# An antibody Fv against the toxin HicA, one change at a time

We start with an antibody Fv whose heavy and light chains both rest on our target, the toxin HicA, meeting parts of its helices, strands and loops.

The target: MTTPQKYRDVARFLRSRGWERTRQRGSHEVWSRTGGGAAFTLAQHRGEVSPGLIRQLQAAFDDTPSEWN

The starting design: VH: EVQLVQSGAEVKKPGASVKVSCKASGYTFTKLHIHWVRQAPGQGLEWIGGIYPGSGYTKYRQKFQGRVTMTADTSTSTVYMELSSLRSEDTAVYYCARGNPRDYDSDKKSGLGVWGQGTLVTVSS VL: DVQVTQSPSSLSASVGDRVTITCRSSQSRHRGFIKFSVSWYLHKPGKAPQLLIYLISNRASGVPDRFSGSGSGTDFTLTISSLQPEDFATYYCMQSYFESLTFGQGTKVEIK

Predicted structure:
């Protein structure tokens, strides 16, 4: 059961893993990291990241915060 | 100039552990991932895992989960990889490698552009 | 998890030949919002690997223009347009997927 999360908490998590925002167009942002070449788009609405996108992050990243459940 | 300098060759018995160091210089150590890659005799390159020195976050290939530990010492700009419960199959040259910094005019810069000289670890009975 | 398969495993070629090496990755569990990349490496015995191509098609600094990369989806290609004596080596593709890296098994390019 996944709830909306505050954008700044999601961004803090990503930065702790060495991801950085490399491009921004309004509420849509591209995040990438060194050595991997992988990237993804993060979107927010009113400072929150949707439960759907949080579920995608949980499936992709190990050890996401348990608060996201 | 950017350099990764590794510790010297090791000879170990099965069941022991080995800890290889990788000292980084010439860039901001905490901002770029360090990866470990090995090549056993007659085999291809194999990714072991990586560490982000800025937070100490690690990701290991599943095959090594439980046997490998990577750590970073920011005061000496040094990454360590420790592999335990060694077997003869762990005989390999172990490399550390740094991910390329991102180019600010694009996110196209990727790959492992800087490599250490390699450390031969021999596991023999 | 992600598997990367190169073909061929080895090949014999002469100086001046055009050489093509392919790399195929397994299916991703998260399509649509994720971009992943492929890079190519040259490796000679006794030396550290050398980055040739990053982000599918970009040559690393100092890499001759006879090396080129292409591809999309799950299929990626390294091409050497006119093989030179110093190009006999083992070549690896590497795929990044999120926080994991996976090397192909390698392609040994030998002199004919």
């Amino acid at each position: 059961m996944t709830t909306p999360q505050k954008y700044r908490d999601v961004a803090r998590f990503l930065r702790s893993r060495g991801w950085e925002r490399t491009r921004q167009r309004g509420s849509h942002e591209v995040w990438s990291r060194t050595g991997g070449g992988a990237a993804f788009t993060l979107a927010q609405h009113r400072g929150e990241v949707s439960p759907g996108l949080i579920r995608q992050l949980q499936a992709a990243f190990d050890d996401t915060p348990s608060e996201w459940n | 100039e950017v350099q990764l300098v590794q510790s010297g060759a090791e000879v170990k018995k099965p069941g022991a552990s080995v800890k290889v160091s990788c000292k980084a210089s010439g860039y901001t150590f905490t901002k770029l991932h360090i990866h470990w890659v090995r090549q056993a005799p007659g085999q291809g390159l194999e990714w072991i895992g990586g560490i982000y020195p800025g937070s100490g976050y690690t990701k290991y290939r599943q095959k090594f989960q439980g046997r490998v530990t990577m750590t970073a010492d920011t005061s000496t700009s040094t990454v360590y990889m420790e592999l335990s419960s060694l077997r003869s199959e762990d005989t390999a040259v172990y490399y550390c490698a740094r991910g390329n910094p991102r180019d600010y005019d694009s996110d196209k810069k990727s790959g492992l552009g800087v490599w250490g000289q390699g450390t031969l670890v021999t596991v023999s009975s | 998890d992600v598997q990367v398969t190169q073909s061929p495993s080895s090949l014999s070629a002469s100086v001046g030949d055009r050489v093509t090496i392919t790399c195929r990755s397994s299916q991703s569990r998260h399509r649509g919002f994720i971009k992943f990349s492929v890079s190519w490496y040259l490796h000679k015995p006794g030396k550290a690997p050398q980055l040739l191509i990053y982000l599918i098609s970009n040559r690393a600094s100092g890499v001759p223009d006879r090396f080129s990369g292409s591809g999309s989806g799950t299929d990626f290609t390294l091409t050497i347009s006119s093989l030179q004596p110093e190009d006999f080596a083992t070549y690896y593709c590497m795929q990044s997927y999120f926080e994991s890296l996976t090397f192909g098994q390698g392609t040994k390019v030998e002199i004919k």

Every structure and effect we discuss is computed, and none has been confirmed by experiment. Numbering runs sequentially along each chain, and binder residues are labelled heavy or light.

Heavy His33, Tyr52, Ser55 and Tyr57 gather around target Ser16 to Gly18, while light Glu99 pairs with target Arg17. Light Phe33 and Phe98 cover a hydrophobic patch that includes target Phe40, Leu57 and Ala60. Each variant is made from the best design so far, the incumbent, and compared with it.

## 1. Heavy Ser55→Thr

After heavy Ser55→Thr, the binder is predicted to match the incumbent in affinity. Both residues lie against target Ser16 and hydrogen-bond to its backbone, so either small hydroxyl side chain seems to serve. We keep serine.

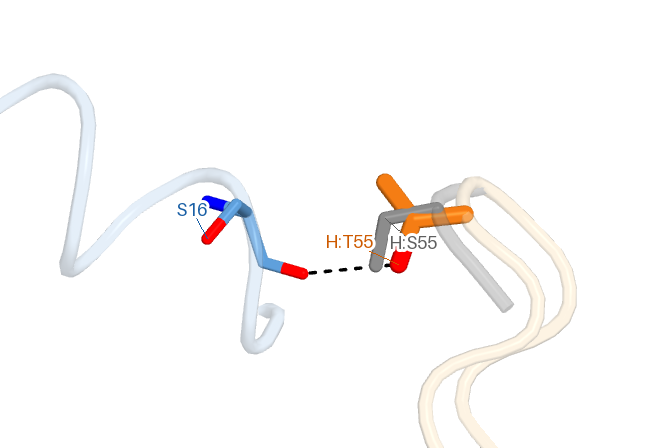
Heavy Ser55→Thr beside target Ser16, with the old side chain gray, the new one orange and the target blue. The close-ups each come from a single predicted structure, whose polar contacts are dashed; the description keeps to bonds found in a majority of the models.

## 2. Heavy Tyr57→Asp

Heavy Tyr57→Asp is a predicted setback for binding. Tyrosine rests against target Arg17 and hydrogen-bonds to it. You might expect an acid to suit arginine, but the aspartate cannot be placed reliably. Charge probably fails to replace the ring's reach and surface, and tyrosine stays.

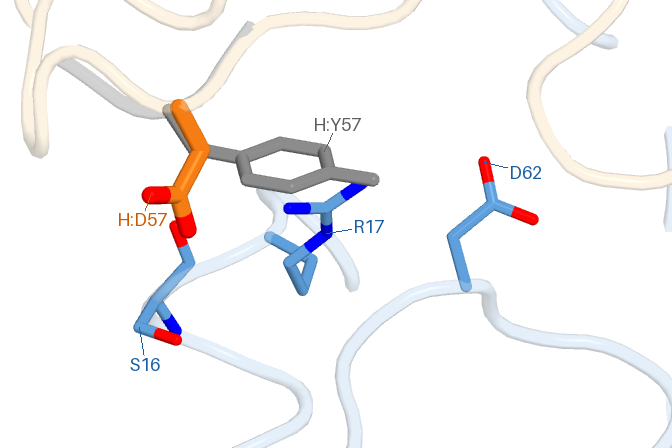
Heavy Tyr57→Asp with target Ser16, Arg17 and Asp62.

## 3. Heavy Arg102→Ile

The prediction flags heavy Arg102→Ile as an affinity gain. Arginine forms a salt bridge with target Glu20 and touches Thr22. Isoleucine gives up the bridge and nestles against target Thr22, Ser32 and Thr34, while heavy Tyr104 also reaches that Thr22. Compact packing apparently outweighs the charge pair, and this becomes our incumbent.

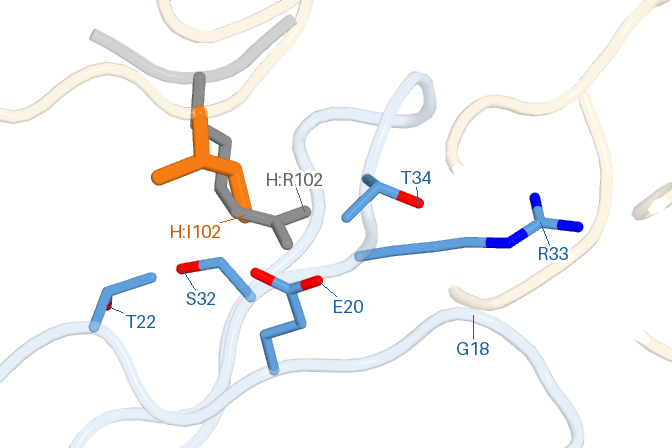
Heavy Arg102→Ile with target Glu20, Thr22, Ser32 and Thr34.

## 4. Heavy His33→Glu

After heavy His33→Glu, we expect lower affinity than the incumbent's. Histidine hydrogen-bonds to target Arg33 and to the backbones of target Arg17 and Thr34. Glutamate gains a salt bridge with that Arg33 but loses both backbone bonds, which seems a poor exchange. Histidine stays.

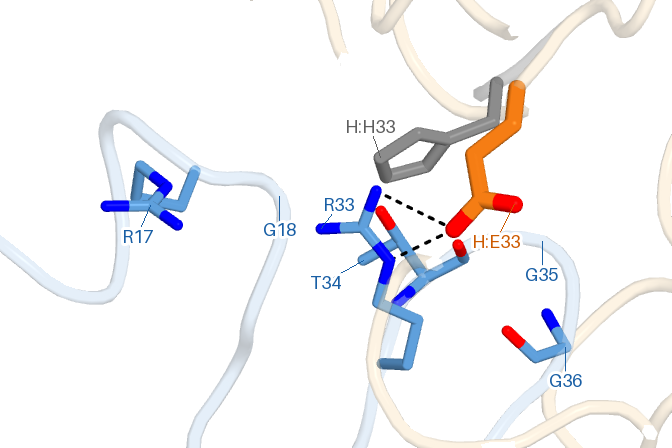
Heavy His33→Glu with target Arg17, Gly18, Arg33 and Thr34.

## 5. Light Phe98→Ile

Introduced into this binder, light Phe98→Ile is a modelled improvement for binding. Both residues touch target Trp19, Ala60 and Phe61, but isoleucine also makes a backbone hydrogen bond to target Arg33. The smaller side chain may let the loop settle more comfortably. We carry it forward.

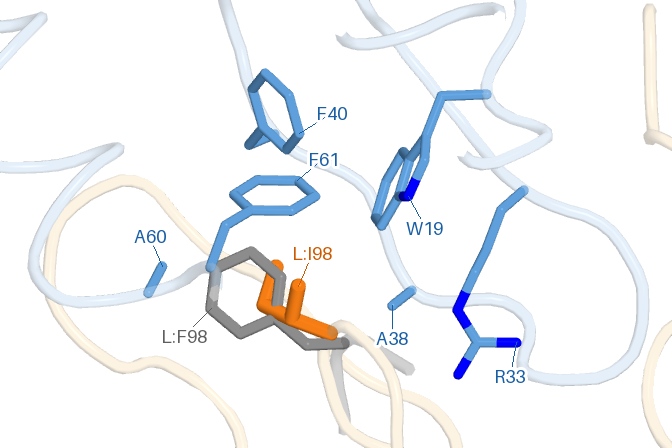
Light Phe98→Ile with target Trp19, Arg33, Ala60 and Phe61.

## 6. Light Ile98→Trp

The flag on light Ile98→Trp is a predicted affinity loss. Tryptophan keeps isoleucine's contacts and adds target Phe40, so the contacts alone do not explain this. Perhaps the large ring is awkward to accommodate. Isoleucine stays.

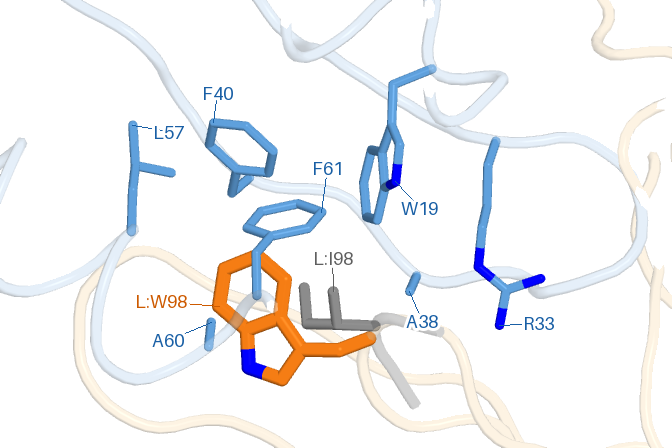
Light Ile98→Trp with target Trp19, Phe40, Ala60 and Phe61.

## 7. Light Ser37→Gly

After light Ser37→Gly, computed affinity is about level with the incumbent's. Serine leans on target Gly37, whereas the new glycine hydrogen-bonds to it, backbone to backbone. One modest contact may be replacing another, and we keep serine.

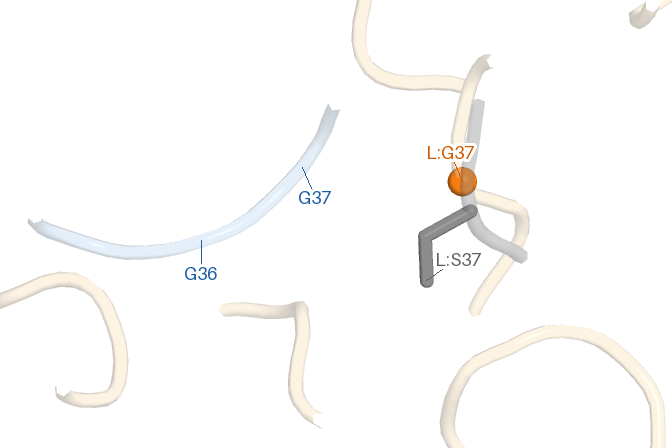
Light Ser37→Gly with target Gly36 and Gly37.

## 8. Light Lys35→Thr

Light Lys35→Thr is predicted to be neutral for binding. The hydrogen bond to target Ala39 joins the two backbones and survives the swap, which likely explains the tolerance. The incumbent stands.

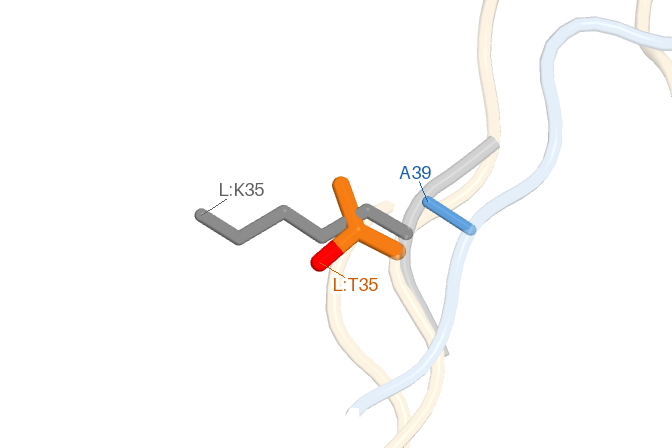
Light Lys35→Thr beside target Ala39.

## 9. Light Phe33→Pro

For light Phe33→Pro, the prediction signals little effect on affinity. Phenylalanine covers target Phe40, Leu53, Gln56 and Leu57. Proline retains target Leu53 and Gln56 and adds a backbone hydrogen bond with target Thr41, perhaps offsetting the lost packing. We keep phenylalanine.

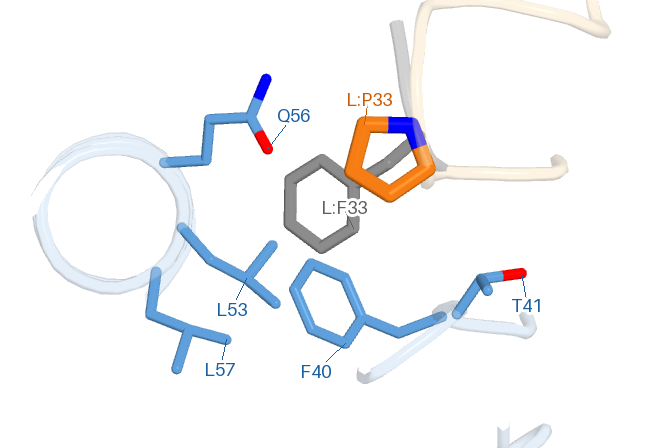
Light Phe33→Pro with target Phe40, Thr41, Leu53, Gln56 and Leu57.

## 10. Heavy Asp103→Arg

After heavy Asp103→Arg, we expect much the same affinity. Neither residue makes lasting contact with HicA, which is presumably why even a charge reversal matters so little. Aspartate stays.

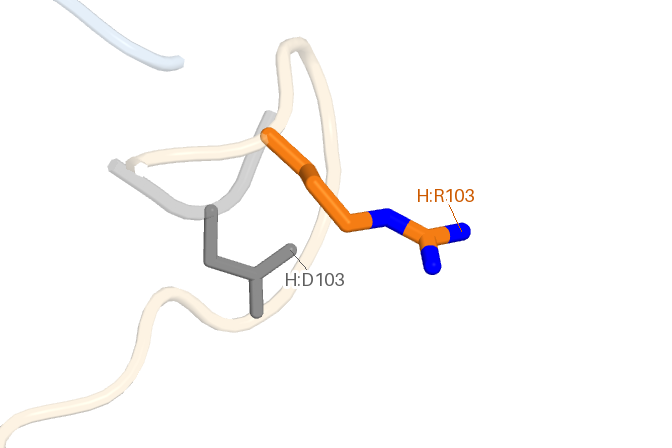
Heavy Asp103→Arg, with no target residue near enough to draw.

## 11. Light Glu99→Ala

Light Glu99→Ala is a large setback for predicted binding. Glutamate forms a salt bridge with target Arg17 and lies against target Phe61; alanine only grazes target Arg33. Heavy Tyr57 also loses its hydrogen bond to target Arg17. This suggests that glutamate holds the arginine in place for both chains, and we keep it.

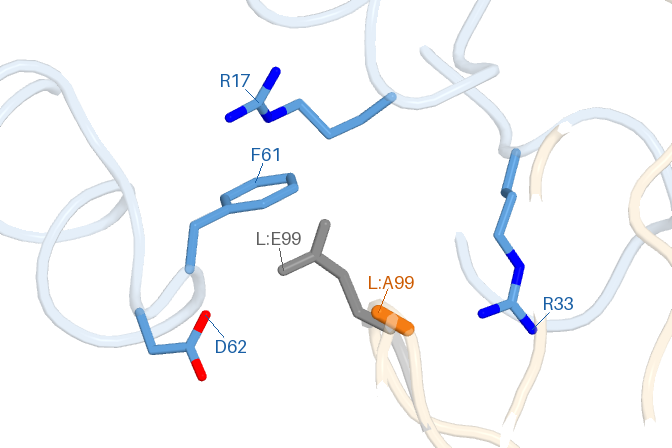
Light Glu99→Ala with target Arg17, Arg33, Phe61 and Asp62.

## 12. Heavy Tyr104→Thr

Heavy Tyr104→Thr is flagged as making little difference to computed affinity. Tyrosine touches target Thr22, while threonine finds no consistent partner. New contacts elsewhere, including a hydrogen bond from heavy Tyr57 to target Asp63, may compensate. The incumbent is unchanged.

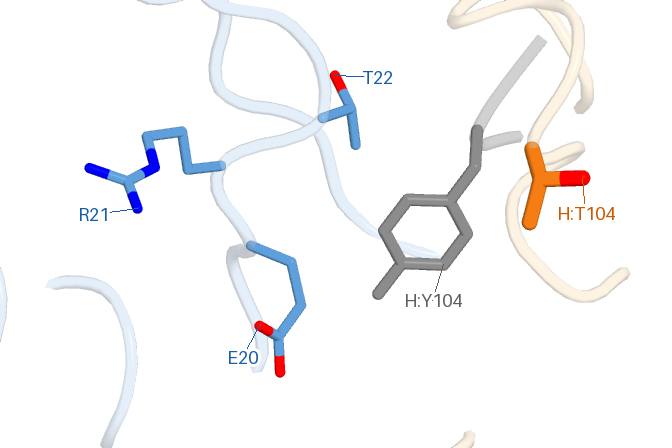
Heavy Tyr104→Thr with target Glu20, Arg21 and Thr22.

## 13. Heavy Tyr52→Ser

After heavy Tyr52→Ser, predicted affinity falls far below the incumbent's. The ring spans target Ser16, Arg17 and Gly18, and serine holds none of them. Heavy His33 and Tyr57 lose hydrogen bonds to the target as well, so the ring appears to brace its neighbours. Tyrosine stays.

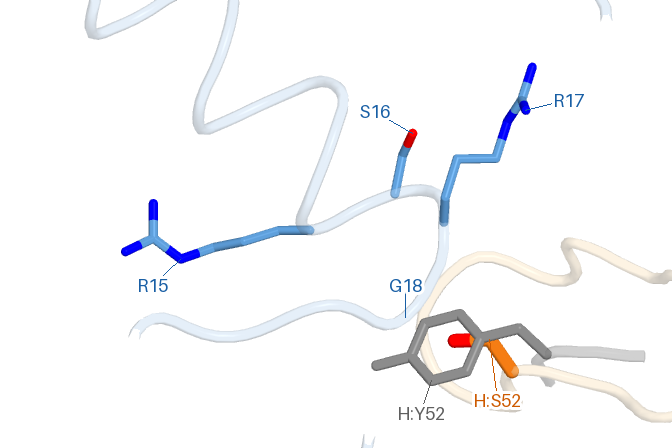
Heavy Tyr52→Ser with target Ser16, Arg17 and Gly18.

## 14. Heavy Gly111→Lys

Heavy Gly111→Lys sets modelled binding back. Glycine makes a backbone hydrogen bond with target Gly35, and lysine has no stable contact. That bond also disappears in neutral variants, so its loss is an insufficient explanation. The loop may need glycine's small size or flexibility, and we keep it.

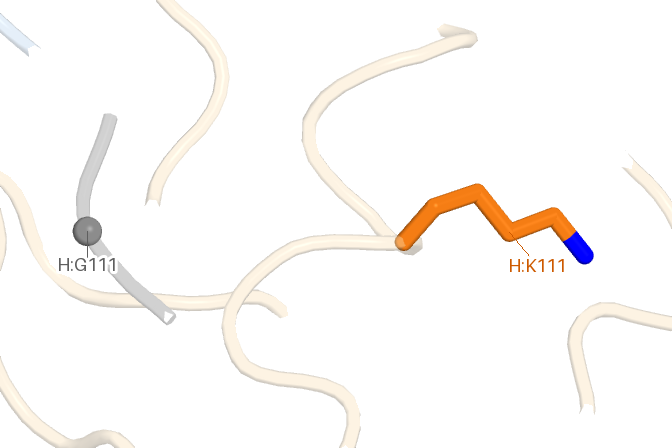
Heavy Gly111→Lys, with the old binder laid onto the new pose and no target residue near enough to draw.

## 15. Light Tyr97→His

The predicted signal for light Tyr97→His is essentially unchanged affinity. Either residue hydrogen-bonds to target Arg33 through its own backbone, so the choice of ring seems unimportant. Tyrosine remains.

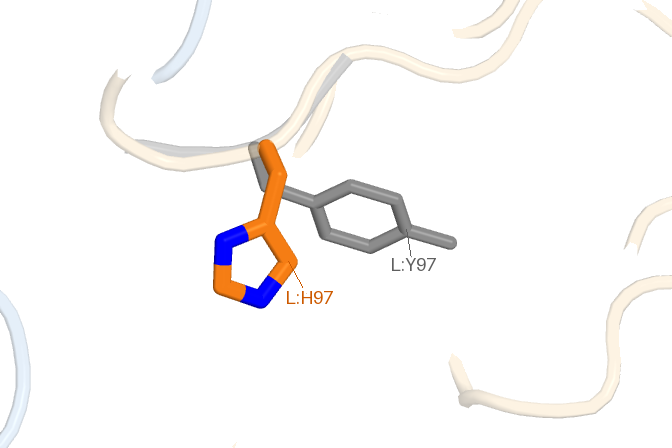
Light Tyr97→His, with no target residue close enough to show.

## 16. Light Ile98→Val

After light Ile98→Val, the binder is predicted to gain affinity over the incumbent. Valine still touches target Ala60 and Phe61, but gives up target Trp19 and the backbone bond to target Arg33. Meanwhile, light Ile34 reaches target Ala60, and heavy His33 and Tyr57 gain hydrogen bonds to target Arg33 and Asp63, respectively. Less bulk here may improve the surrounding fit. We adopt valine.

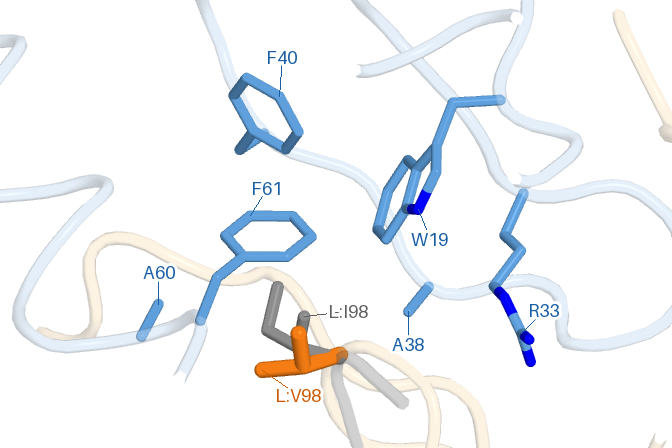
Light Ile98→Val with target Trp19, Arg33, Ala60 and Phe61.

## What HicA wants from a binder

The best design of the series carries heavy Arg102→Ile / light Phe98→Val. It is predicted to bind far better than the start, and its interface is modelled with confidence.

Its sequence: VH: EVQLVQSGAEVKKPGASVKVSCKASGYTFTKLHIHWVRQAPGQGLEWIGGIYPGSGYTKYRQKFQGRVTMTADTSTSTVYMELSSLRSEDTAVYYCARGNPIDYDSDKKSGLGVWGQGTLVTVSS VL: DVQVTQSPSSLSASVGDRVTITCRSSQSRHRGFIKFSVSWYLHKPGKAPQLLIYLISNRASGVPDRFSGSGSGTDFTLTISSLQPEDFATYYCMQSYVESLTFGQGTKVEIK

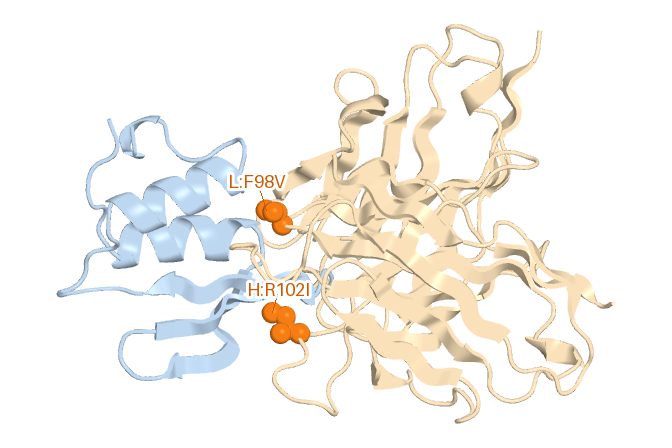
The final complex, with HicA pale blue, the binder pale orange, and heavy Ile102 and light Val98 as orange spheres.

Above all, the predictions favor surrounding target Arg17, with an aromatic ring at heavy 52 and an acid at light 99. Tyrosine at heavy 57 and histidine at heavy 33 supply the supporting hydrogen bonds. They also favor compact, branched hydrophobic side chains: isoleucine at heavy 102, against target Thr22 and Thr34, and valine at light 98, against target Ala60 and Phe61.

There appears to be latitude where the backbone makes the contact, as at light 35 and 97, or where contact is absent, as at heavy 103. The predictions advise against large rings at light 98, lysine in place of heavy Gly111, trimming heavy Tyr52 or light Glu99, and putting acids at heavy 33 or 57 simply because a target arginine is nearby.